Side chains at the interface of a minibinder and a peptidase M23 domain protein

The target is a peptidase M23 domain-containing protein from the Bacteroidota/Chlorobiota group.

Target sequence: MSTPDNSRSVKGRIEGRTDVLGKGLRPPHGFHPVIDIGETWEVLDLSKGYDPEAISLDPPSIGRYNEHRRRMYTTGLFKGVRNIHMGIDIWVPAGTPVCAFADGHVLFFRDNDNPGDYGPTIVTEHRVRLGPHPPETLYALYGHLSRKSLENVAEGMPLKSGQPFAEVGGAQENGGWVPHLHFQLARERPPVPDLPGVVAPEDHDNALRIYPDPQLVLGRLY

The starting design, a 64-residue minibinder: MIDLDIEGTPDEIVDQFRRQLRWLRRELGNKLFPSADQALAFVRNQFGGLSEEVLDRMEALARE

In silico complex, binder last:
């Protein structure tokens, strides 16, 4: 399946991307890493479904922003429509610490405790500067956390850049998924501790405006 | 928890479901579907647009 991994000398592997220079992930704009993924990771193709036995947690695996994923059937809605992923999935072992990428605060949180949903979820608010642009407010959603993470936060709690404030949850608490962080940005304040992690094609243009590529914060993953 | 490529053949769809369900049972045990009625409701609610043959096969797997 994978091409020979001589990645430090060869670029372009889609399924098993490594950091070509051995530098690891480098967040832009002076942000602190949200999660430590080490120096090598794999970039998954989840457009044709999910195989929990095939996902590597070490090295970590990445699910892309703006990826068109499987069609989902629900009673009466979105039949045959492909869903477009509006966050980045970072597949790592349960218990992996999650850190604030910038000074900010916990906006709110909730256990989205439904099968297939986010499970424990924290939303944060940050005032940031992206390059030469004026300061702006970004909201960040962290999904599939441990329930313990919710016990250690409070609404309005200040966060310092680099502060660990949560951890990735296991399958028993994260909505029934292989352990991973769902990380998603929003330019508009969410009304509840939730965001649409996938959107239908007819909502895609609007979603791109509201939910920018999380690589703005995380750094280049693919 | 279950994410299928529904454009596959019936066998491919059922095989994806089987593999994902096996993983879930290993991780969650009997907590996944405490009753047969809950298993049936899940399959019909999430995948009701699939053919009756595929749905019947998935429901049989979920009831195990």
């Amino acid at each position: 399946m994978s091409t020979p991994d001589n990645s430090r000398s060869v670029k372009g592997r889609i399924e098993g991307r490594t950091d070509v220079l051995g530098k690891g992930l480098r967040p832009p704009h002076g942000f602190h890493p949200v999660i430590d993924i080490g120096e090598t990771w794999e970039v998954l193709d989840l457009s044709k479904g999910y195989d929990p036995e095939a996902i590597s947690l070490d090295p970590p695996s990445i699910g892309r922003y703006n990826e068109h994923r499987r069609r989902m059937y629900t009673t009466g809605l979105f039949k045959g429509v492909r869903n477009i992923h509006m966050g980045i999935d970072i597949w790592v072992p349960a218990g992996t610490p999650v850190c604030a990428f910038a000074d900010g605060h916990v906006l709110f949180f909730r256990d989205n405790d439904n099968p297939g949903d986010y499970g424990p979820t924290i939303v944060t608010e940050h005032r940031v500067r992206l390059g030469p642009h004026p300061p702006e407010t970004l909201y960040a959603l962290y999904g599939h956390l441990s329930r313990k993470s919710l016990e250690n936060v409070a609404e309005g709690m200040p966060l310092k850049s680099g502060q660990p404030f949560a951890e990735v949850g296991g399958a028993q608490e994260n909505g029934g998924w292989v352990p991973h962080l769902h990380f998603q940005l929003a330019r508009e304040r969410p009304p509840v501790p939730d965001l649409p992690g996938v959107v239908a094609p007819e909502d895609h243009d609007n979603a791109l405006r509201i939910y920018p590529d999380p690589q703005l914060v995380l750094g280049r993953l693919y | 928890m279950i994410d299928l490529d529904i454009e596959g053949t019936p066998d491919e769809i059922v095989d994806q479901f089987r593999r994902q369900l096996r993983w879930l049972r290993r991780e969650l045990g009997n907590k996944l579907f405490p009753s047969a009625d809950q298993a049936l409701a899940f399959v019909r609610n999430q995948f009701g647009g699939l053919s009756e043959e595929v749905l019947d096969r998935m429901e049989a797997l979920a009831r195990e």

The site is made mostly of loops. It includes target residues K48 to D51, the helical P52 and E53 that follow them, R70 to T75, P115 and G116, and several residues between A171 and V178. The binder meets this surface with its N-terminal loop and first helix. All structures and binding outcomes here are computed, not measured. Each trial makes one mutation in the parent, the best design so far.

Trial 1. Is the binder weaker or stronger with R to M at position 26? Result: Weaker, by prediction. In the parent, R26 extends from the first helix to form a salt bridge with target E53. Methionine is also long and flexible but has no charge, and the variant cannot be placed reliably on the target. Losing the charge pair is the likely cause. The parent stays.

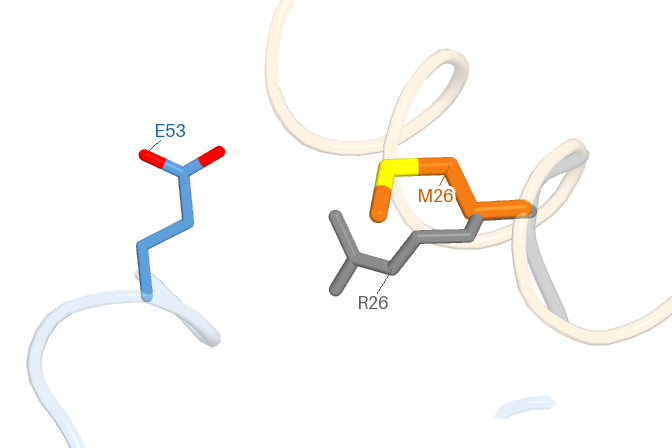
R to M at binder position 26, with the old side chain in gray, the new one in orange and target E53 in blue. Throughout, dashed lines are the polar contacts of just the one model drawn; the description keeps to bonds found in a majority of the models.

Trial 2. Is L to F at position 50 likely to gain or lose affinity? Result: It is predicted to lose a great deal. Binder L50 lies in a loop and only grazes target Y73, yet with phenylalanine no dependable complex emerges. So light a contact does not explain the loss, though the larger, rigid ring might disturb the binder's own packing. Leucine is kept.

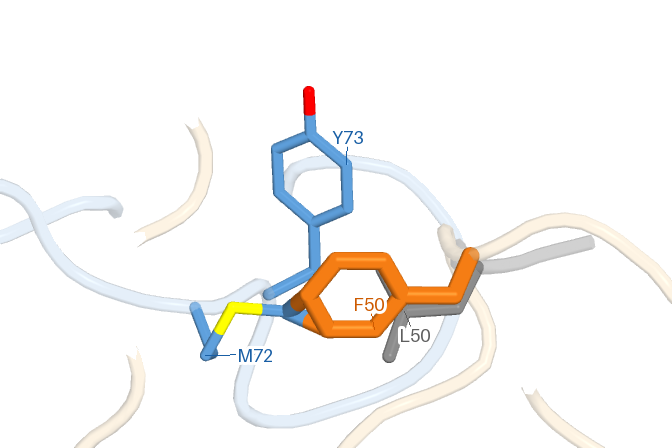
L to F at binder position 50, shown with target M72 and Y73.

Trial 3. In what direction, if any, would I to T at position 6 move binding? Result: Upward, in the prediction. In the binder's N-terminal loop, I6 rests against target R71, M72 and Y73. The smaller, more polar threonine keeps only M72, while F42 in the binder's second helix gains a contact with target P115. Less bulk here may let the binder settle better elsewhere, so a residue that touches more of the target is not always preferable. This variant becomes the parent.

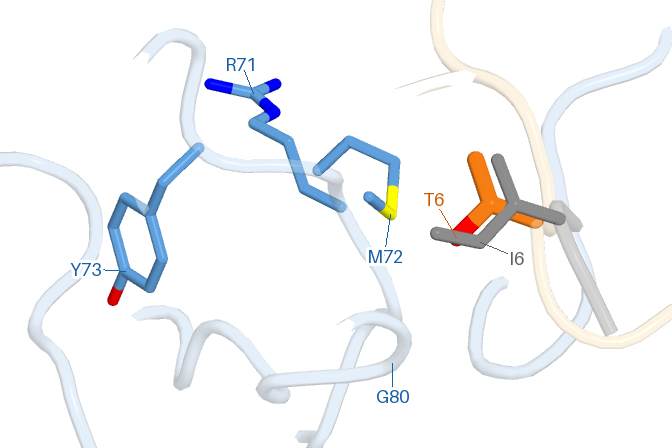
I to T at binder position 6, shown with target R71, M72, Y73 and G80.

Trial 4. Does E to V at position 27 make this a better binder? Result: No, it is predicted to be a far worse one. In the current parent, E27 on the first helix just brushes target A171 and Q172. With valine, the binder's placement becomes uncertain. The mutation replaces a charged side chain with a hydrophobic one, which may suit this spot poorly, but the contacts alone do not account for the drop. The parent is unchanged.

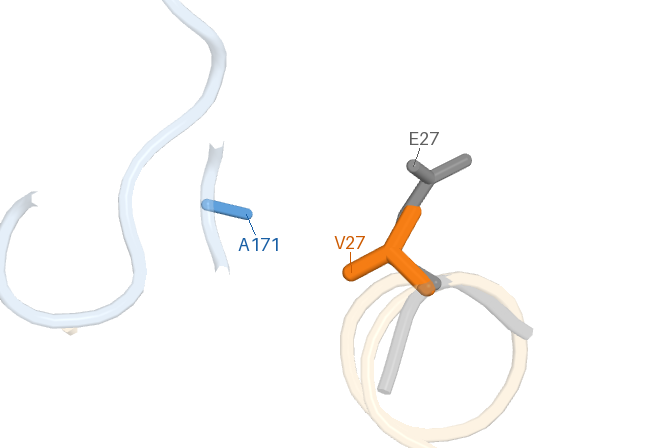
E to V at binder position 27, shown with target A171.

Trial 5. How would L to S at position 4 change the interaction with the target? Result: It is expected to weaken it greatly. Binder L4, in the N-terminal loop, makes only glancing contact with target R70 and R71, and the serine variant finds no convincing fit. Perhaps leucine's hydrophobic bulk holds the loop against the rest of the binder, which a small polar residue would do poorly. Leucine stays.

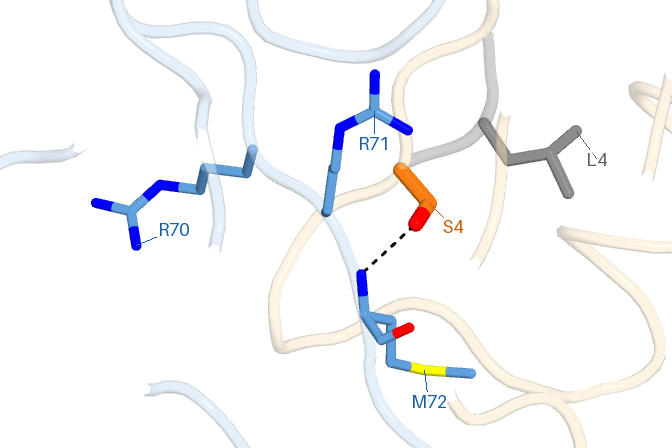
L to S at binder position 4, shown with target R70, R71 and M72.

Trial 6. Weaker or stronger: the binder with R to K at position 19? Result: Neither; predicted binding is about the same. In this parent, R19 on the first helix scarcely reaches target D51. Lysine keeps the positive charge but has no consistent partner on the target. A backbone hydrogen bond between binder D3 and target Y50 also disappears, suggesting that neither contact is essential. The mutation is not carried forward.

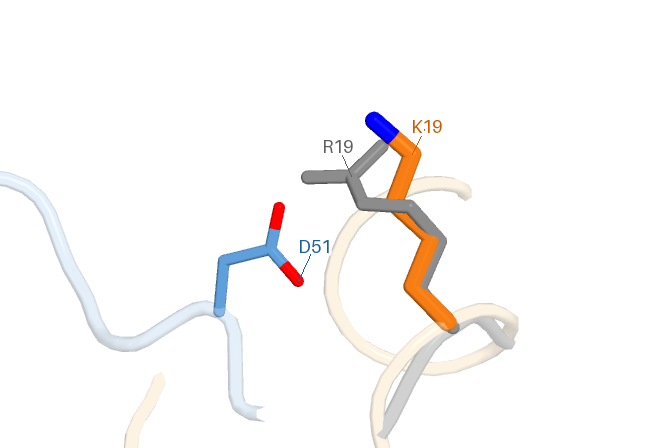
R to K at binder position 19, shown with target D51.

Trial 7. Should we expect M to L at position 1 to gain or lose affinity? Result: It is predicted to lose affinity. At the binder's N-terminus, M1 lies against target P115 and G176. Leucine touches both as well, but binder F42 loses its contact with P115. A branched side chain may fit between these target loops less comfortably than flexible, unbranched methionine, even though both are hydrophobic. The parent keeps M1.

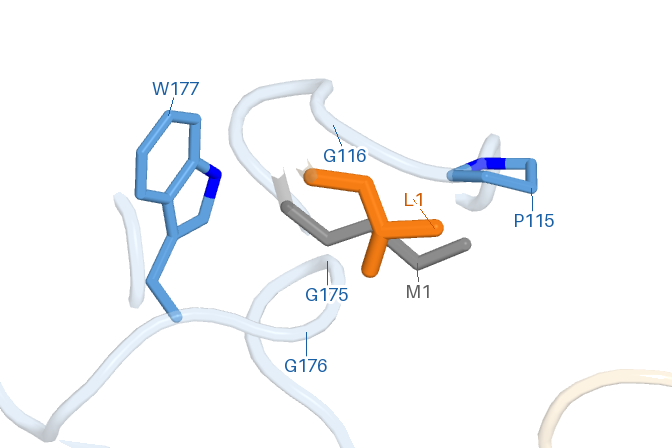
M to L at binder position 1, shown with target P115, G116, G175, G176 and W177.

Trial 8. Which way, if at all, would L to P at position 28 move binding? Result: Sharply downward, as modelled. Binder L28, on the first helix, sits against target A171 and Q172, whereas the proline variant has no trustworthy bound structure. Proline has less reach and lacks the backbone NH used in helical hydrogen bonds, so it may both remove the packing and distort the helix. The parent stands.

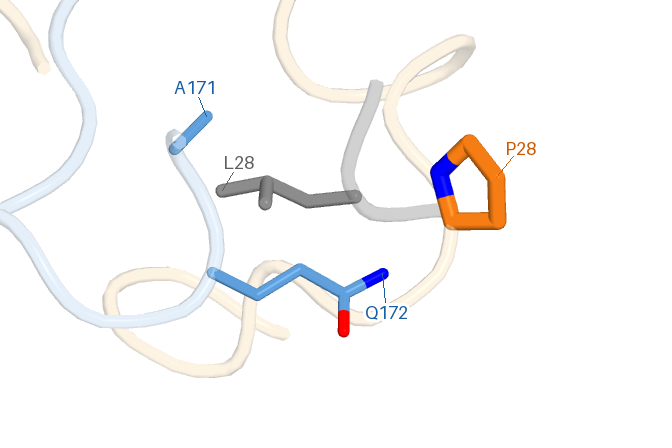
L to P at binder position 28, with the variant laid onto the parent's pose beside target A171 and Q172.

Trial 9. Does G to D at position 49 improve the binder? Result: No, its predicted binding is about the same. Binder G49, in a loop, skims target M72, Y73 and K79. Aspartate instead rests on target T74, while binder F42 parts from target P115. The gain and loss may cancel, or both may matter little. Glycine is retained.

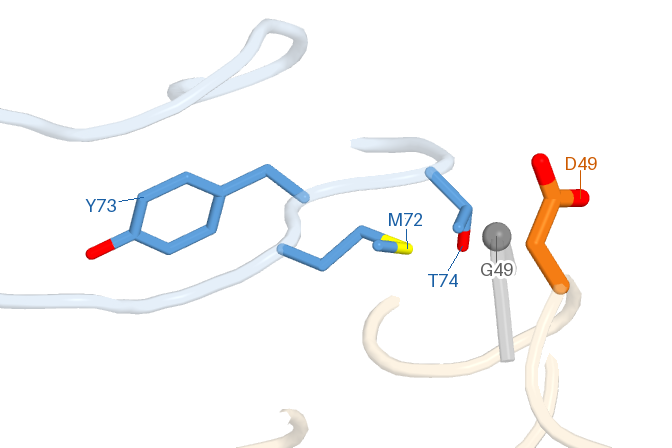
G to D at binder position 49, shown with target M72, Y73 and T74.

Trial 10. What would E to L at position 27 do to the interaction? Result: It is predicted to weaken it severely. Binder E27 has only marginal contact with target A171 and Q172, but leucine, like valine, leaves the complex poorly defined. Leucine favors helices, so valine's weak helix preference cannot explain both results. The shared loss of charge and polarity is a more plausible cause. Glutamate stays.

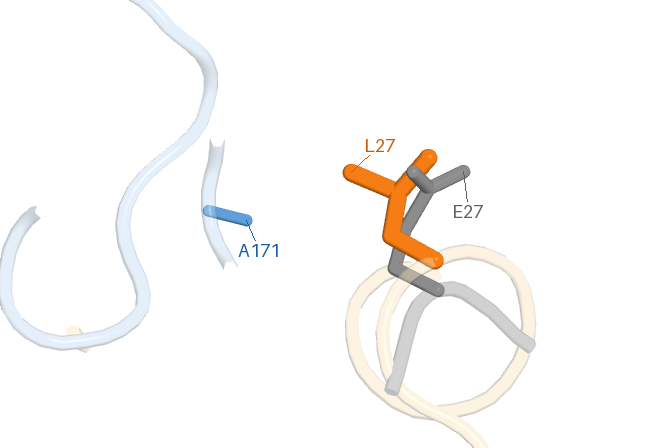
E to L at binder position 27, shown with target A171.

Trial 11. Is binding weaker or stronger with M to Q at position 1? Result: Much weaker, by prediction. Binder M1 packs against target P115 and G176, while the glutamine variant cannot be positioned with confidence. Glutamine is similar in length, but its polar amide is probably costly to shield from water on this nonpolar patch. Together with the milder loss for leucine, this suggests that both hydrophobicity and shape count. Methionine remains.

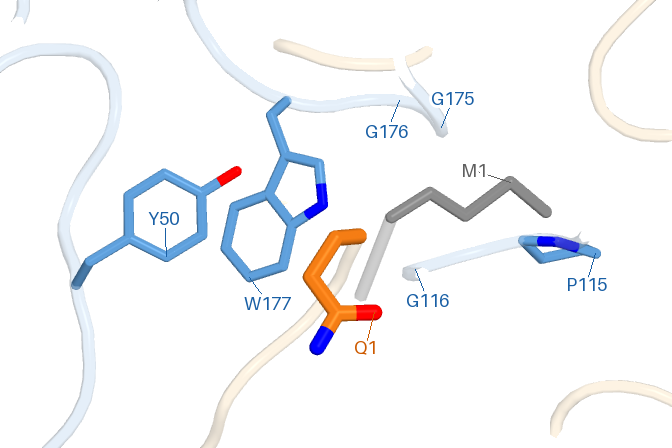
M to Q at binder position 1, shown with target Y50, P115, G116, G175, G176 and W177.

Trial 12. Is affinity likely to rise or fall with G to P at position 48? Result: It is predicted to rise greatly. In a binder loop, G48 hardly meets target T74, whereas proline packs against it. Binder M1 also gains contacts with target G116 and W177 and a backbone hydrogen bond with G176. Binder D3 loses its backbone hydrogen bond with target Y50, and binder L24 leaves target G176. Proline offers a nonpolar ring and restricts a backbone that glycine leaves flexible, so it may hold the loop in a favorable shape. This variant becomes the parent.

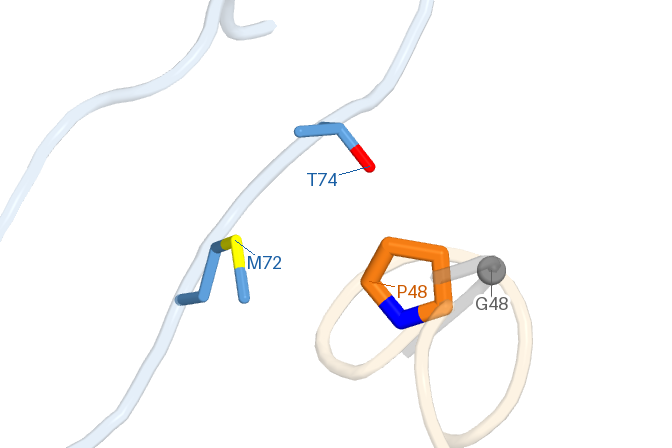
G to P at binder position 48, shown with target M72 and T74.

Trial 13. In what direction, if any, would L to D at position 4 shift binding? Result: Far downward, as computed. Binder L4 lightly touches target R70 and R71; with aspartate, the binder shifts and this residue just reaches target R82. Binder Q20 gains a hydrogen bond to the backbone of target G176, and binder A41 and F42 meet target P115 and G116, respectively. However, binder M1 loses its packing with P115 and G116 and its hydrogen bond with G176. As with serine, a polar replacement may unsettle the loop that positions M1. The parent is kept.

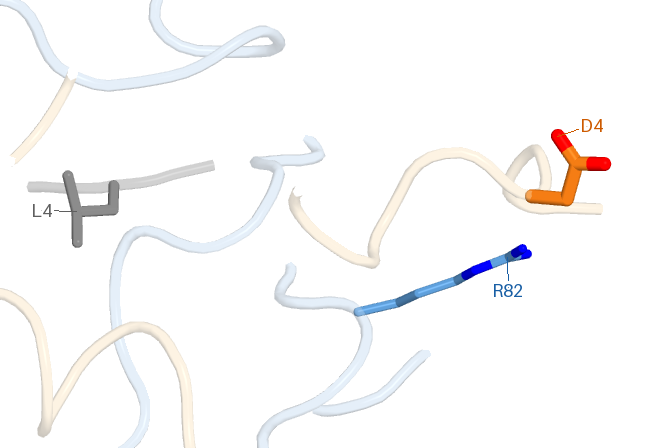
L to D at binder position 4, with the parent laid onto the new pose beside target R82.

Trial 14. Does R to K at position 22 make a better binder? Result: No, predicted affinity is essentially unchanged. In this parent, R22 on the first helix forms a salt bridge with target E53, while lysine makes no lasting target contact. That bridge appears dispensable, perhaps because binder R26 also pairs with E53 and lysine preserves the local positive charge. The parent keeps arginine.

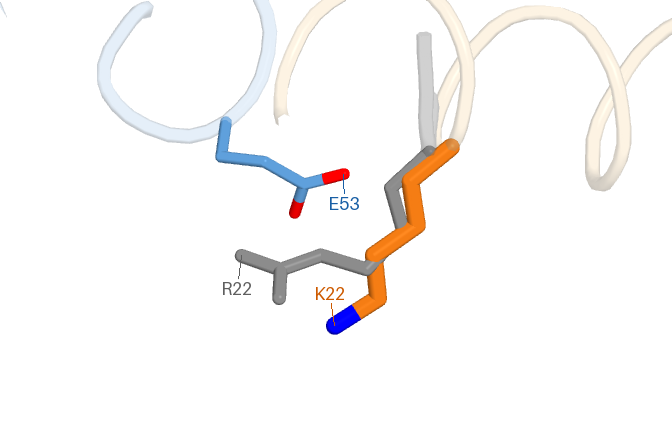
R to K at binder position 22, shown with target E53.

Trial 15. How would R to W at position 22 change the interaction? Result: It is expected to weaken it greatly. Tryptophan cannot replace the salt bridge from binder R22 to target E53, and no reliable bound arrangement is found. Since lysine gives up that bridge harmlessly, the likelier cause is the bulky ring, the missing positive charge, or both. The mutation is not kept.

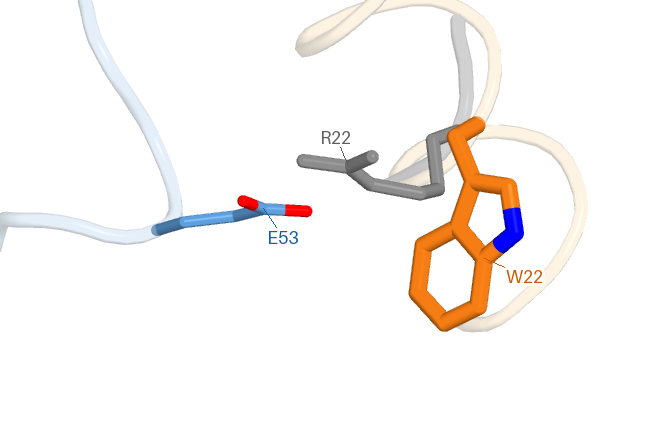
R to W at binder position 22, with the variant laid onto the parent's pose beside target E53.

The best design in the series comes from trial 12 and carries I to T at position 6 and G to P at position 48. It is predicted to bind far better than the start, and its interface is modelled with confidence.

Final sequence: MIDLDTEGTPDEIVDQFRRQLRWLRRELGNKLFPSADQALAFVRNQFPGLSEEVLDRMEALARE

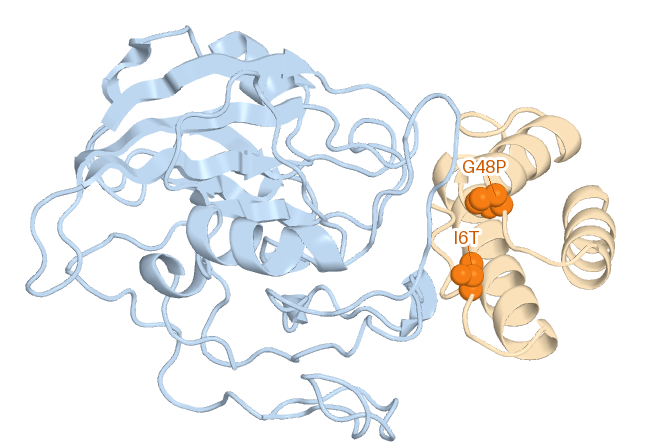
The whole final complex, with the target in pale blue, the binder in pale orange and the side chains that differ from the start as orange spheres.

What, then, does this target want from a binder? In the binder's loops, the predictions favor flexible, hydrophobic methionine at position 1 against target P115, G116 and W177, threonine over isoleucine at 6, and proline at 48 against target T74. In the final model, the binder's acidic D3 and E7 also pair with target R71 and R70, though neither is varied here.

Along the binder's first helix, the predictions favor arginine at 26 facing target E53 and leucine at 28 against target A171 and Q172, with either arginine or lysine at 19 and 22. Binder Q20 hydrogen bonds to the backbone of target Y50, and binder W23 packs among target P52, A171, W177 and V178; these two positions are also untested.

The predictions argue against leucine or glutamine at binder position 1, polar residues at 4, bulky aromatics at 22 or 50, removing the charge at 26, hydrophobic residues at 27 and proline at 28. They favor keeping the binder's L4, E27 and L50, however little those residues touch the target.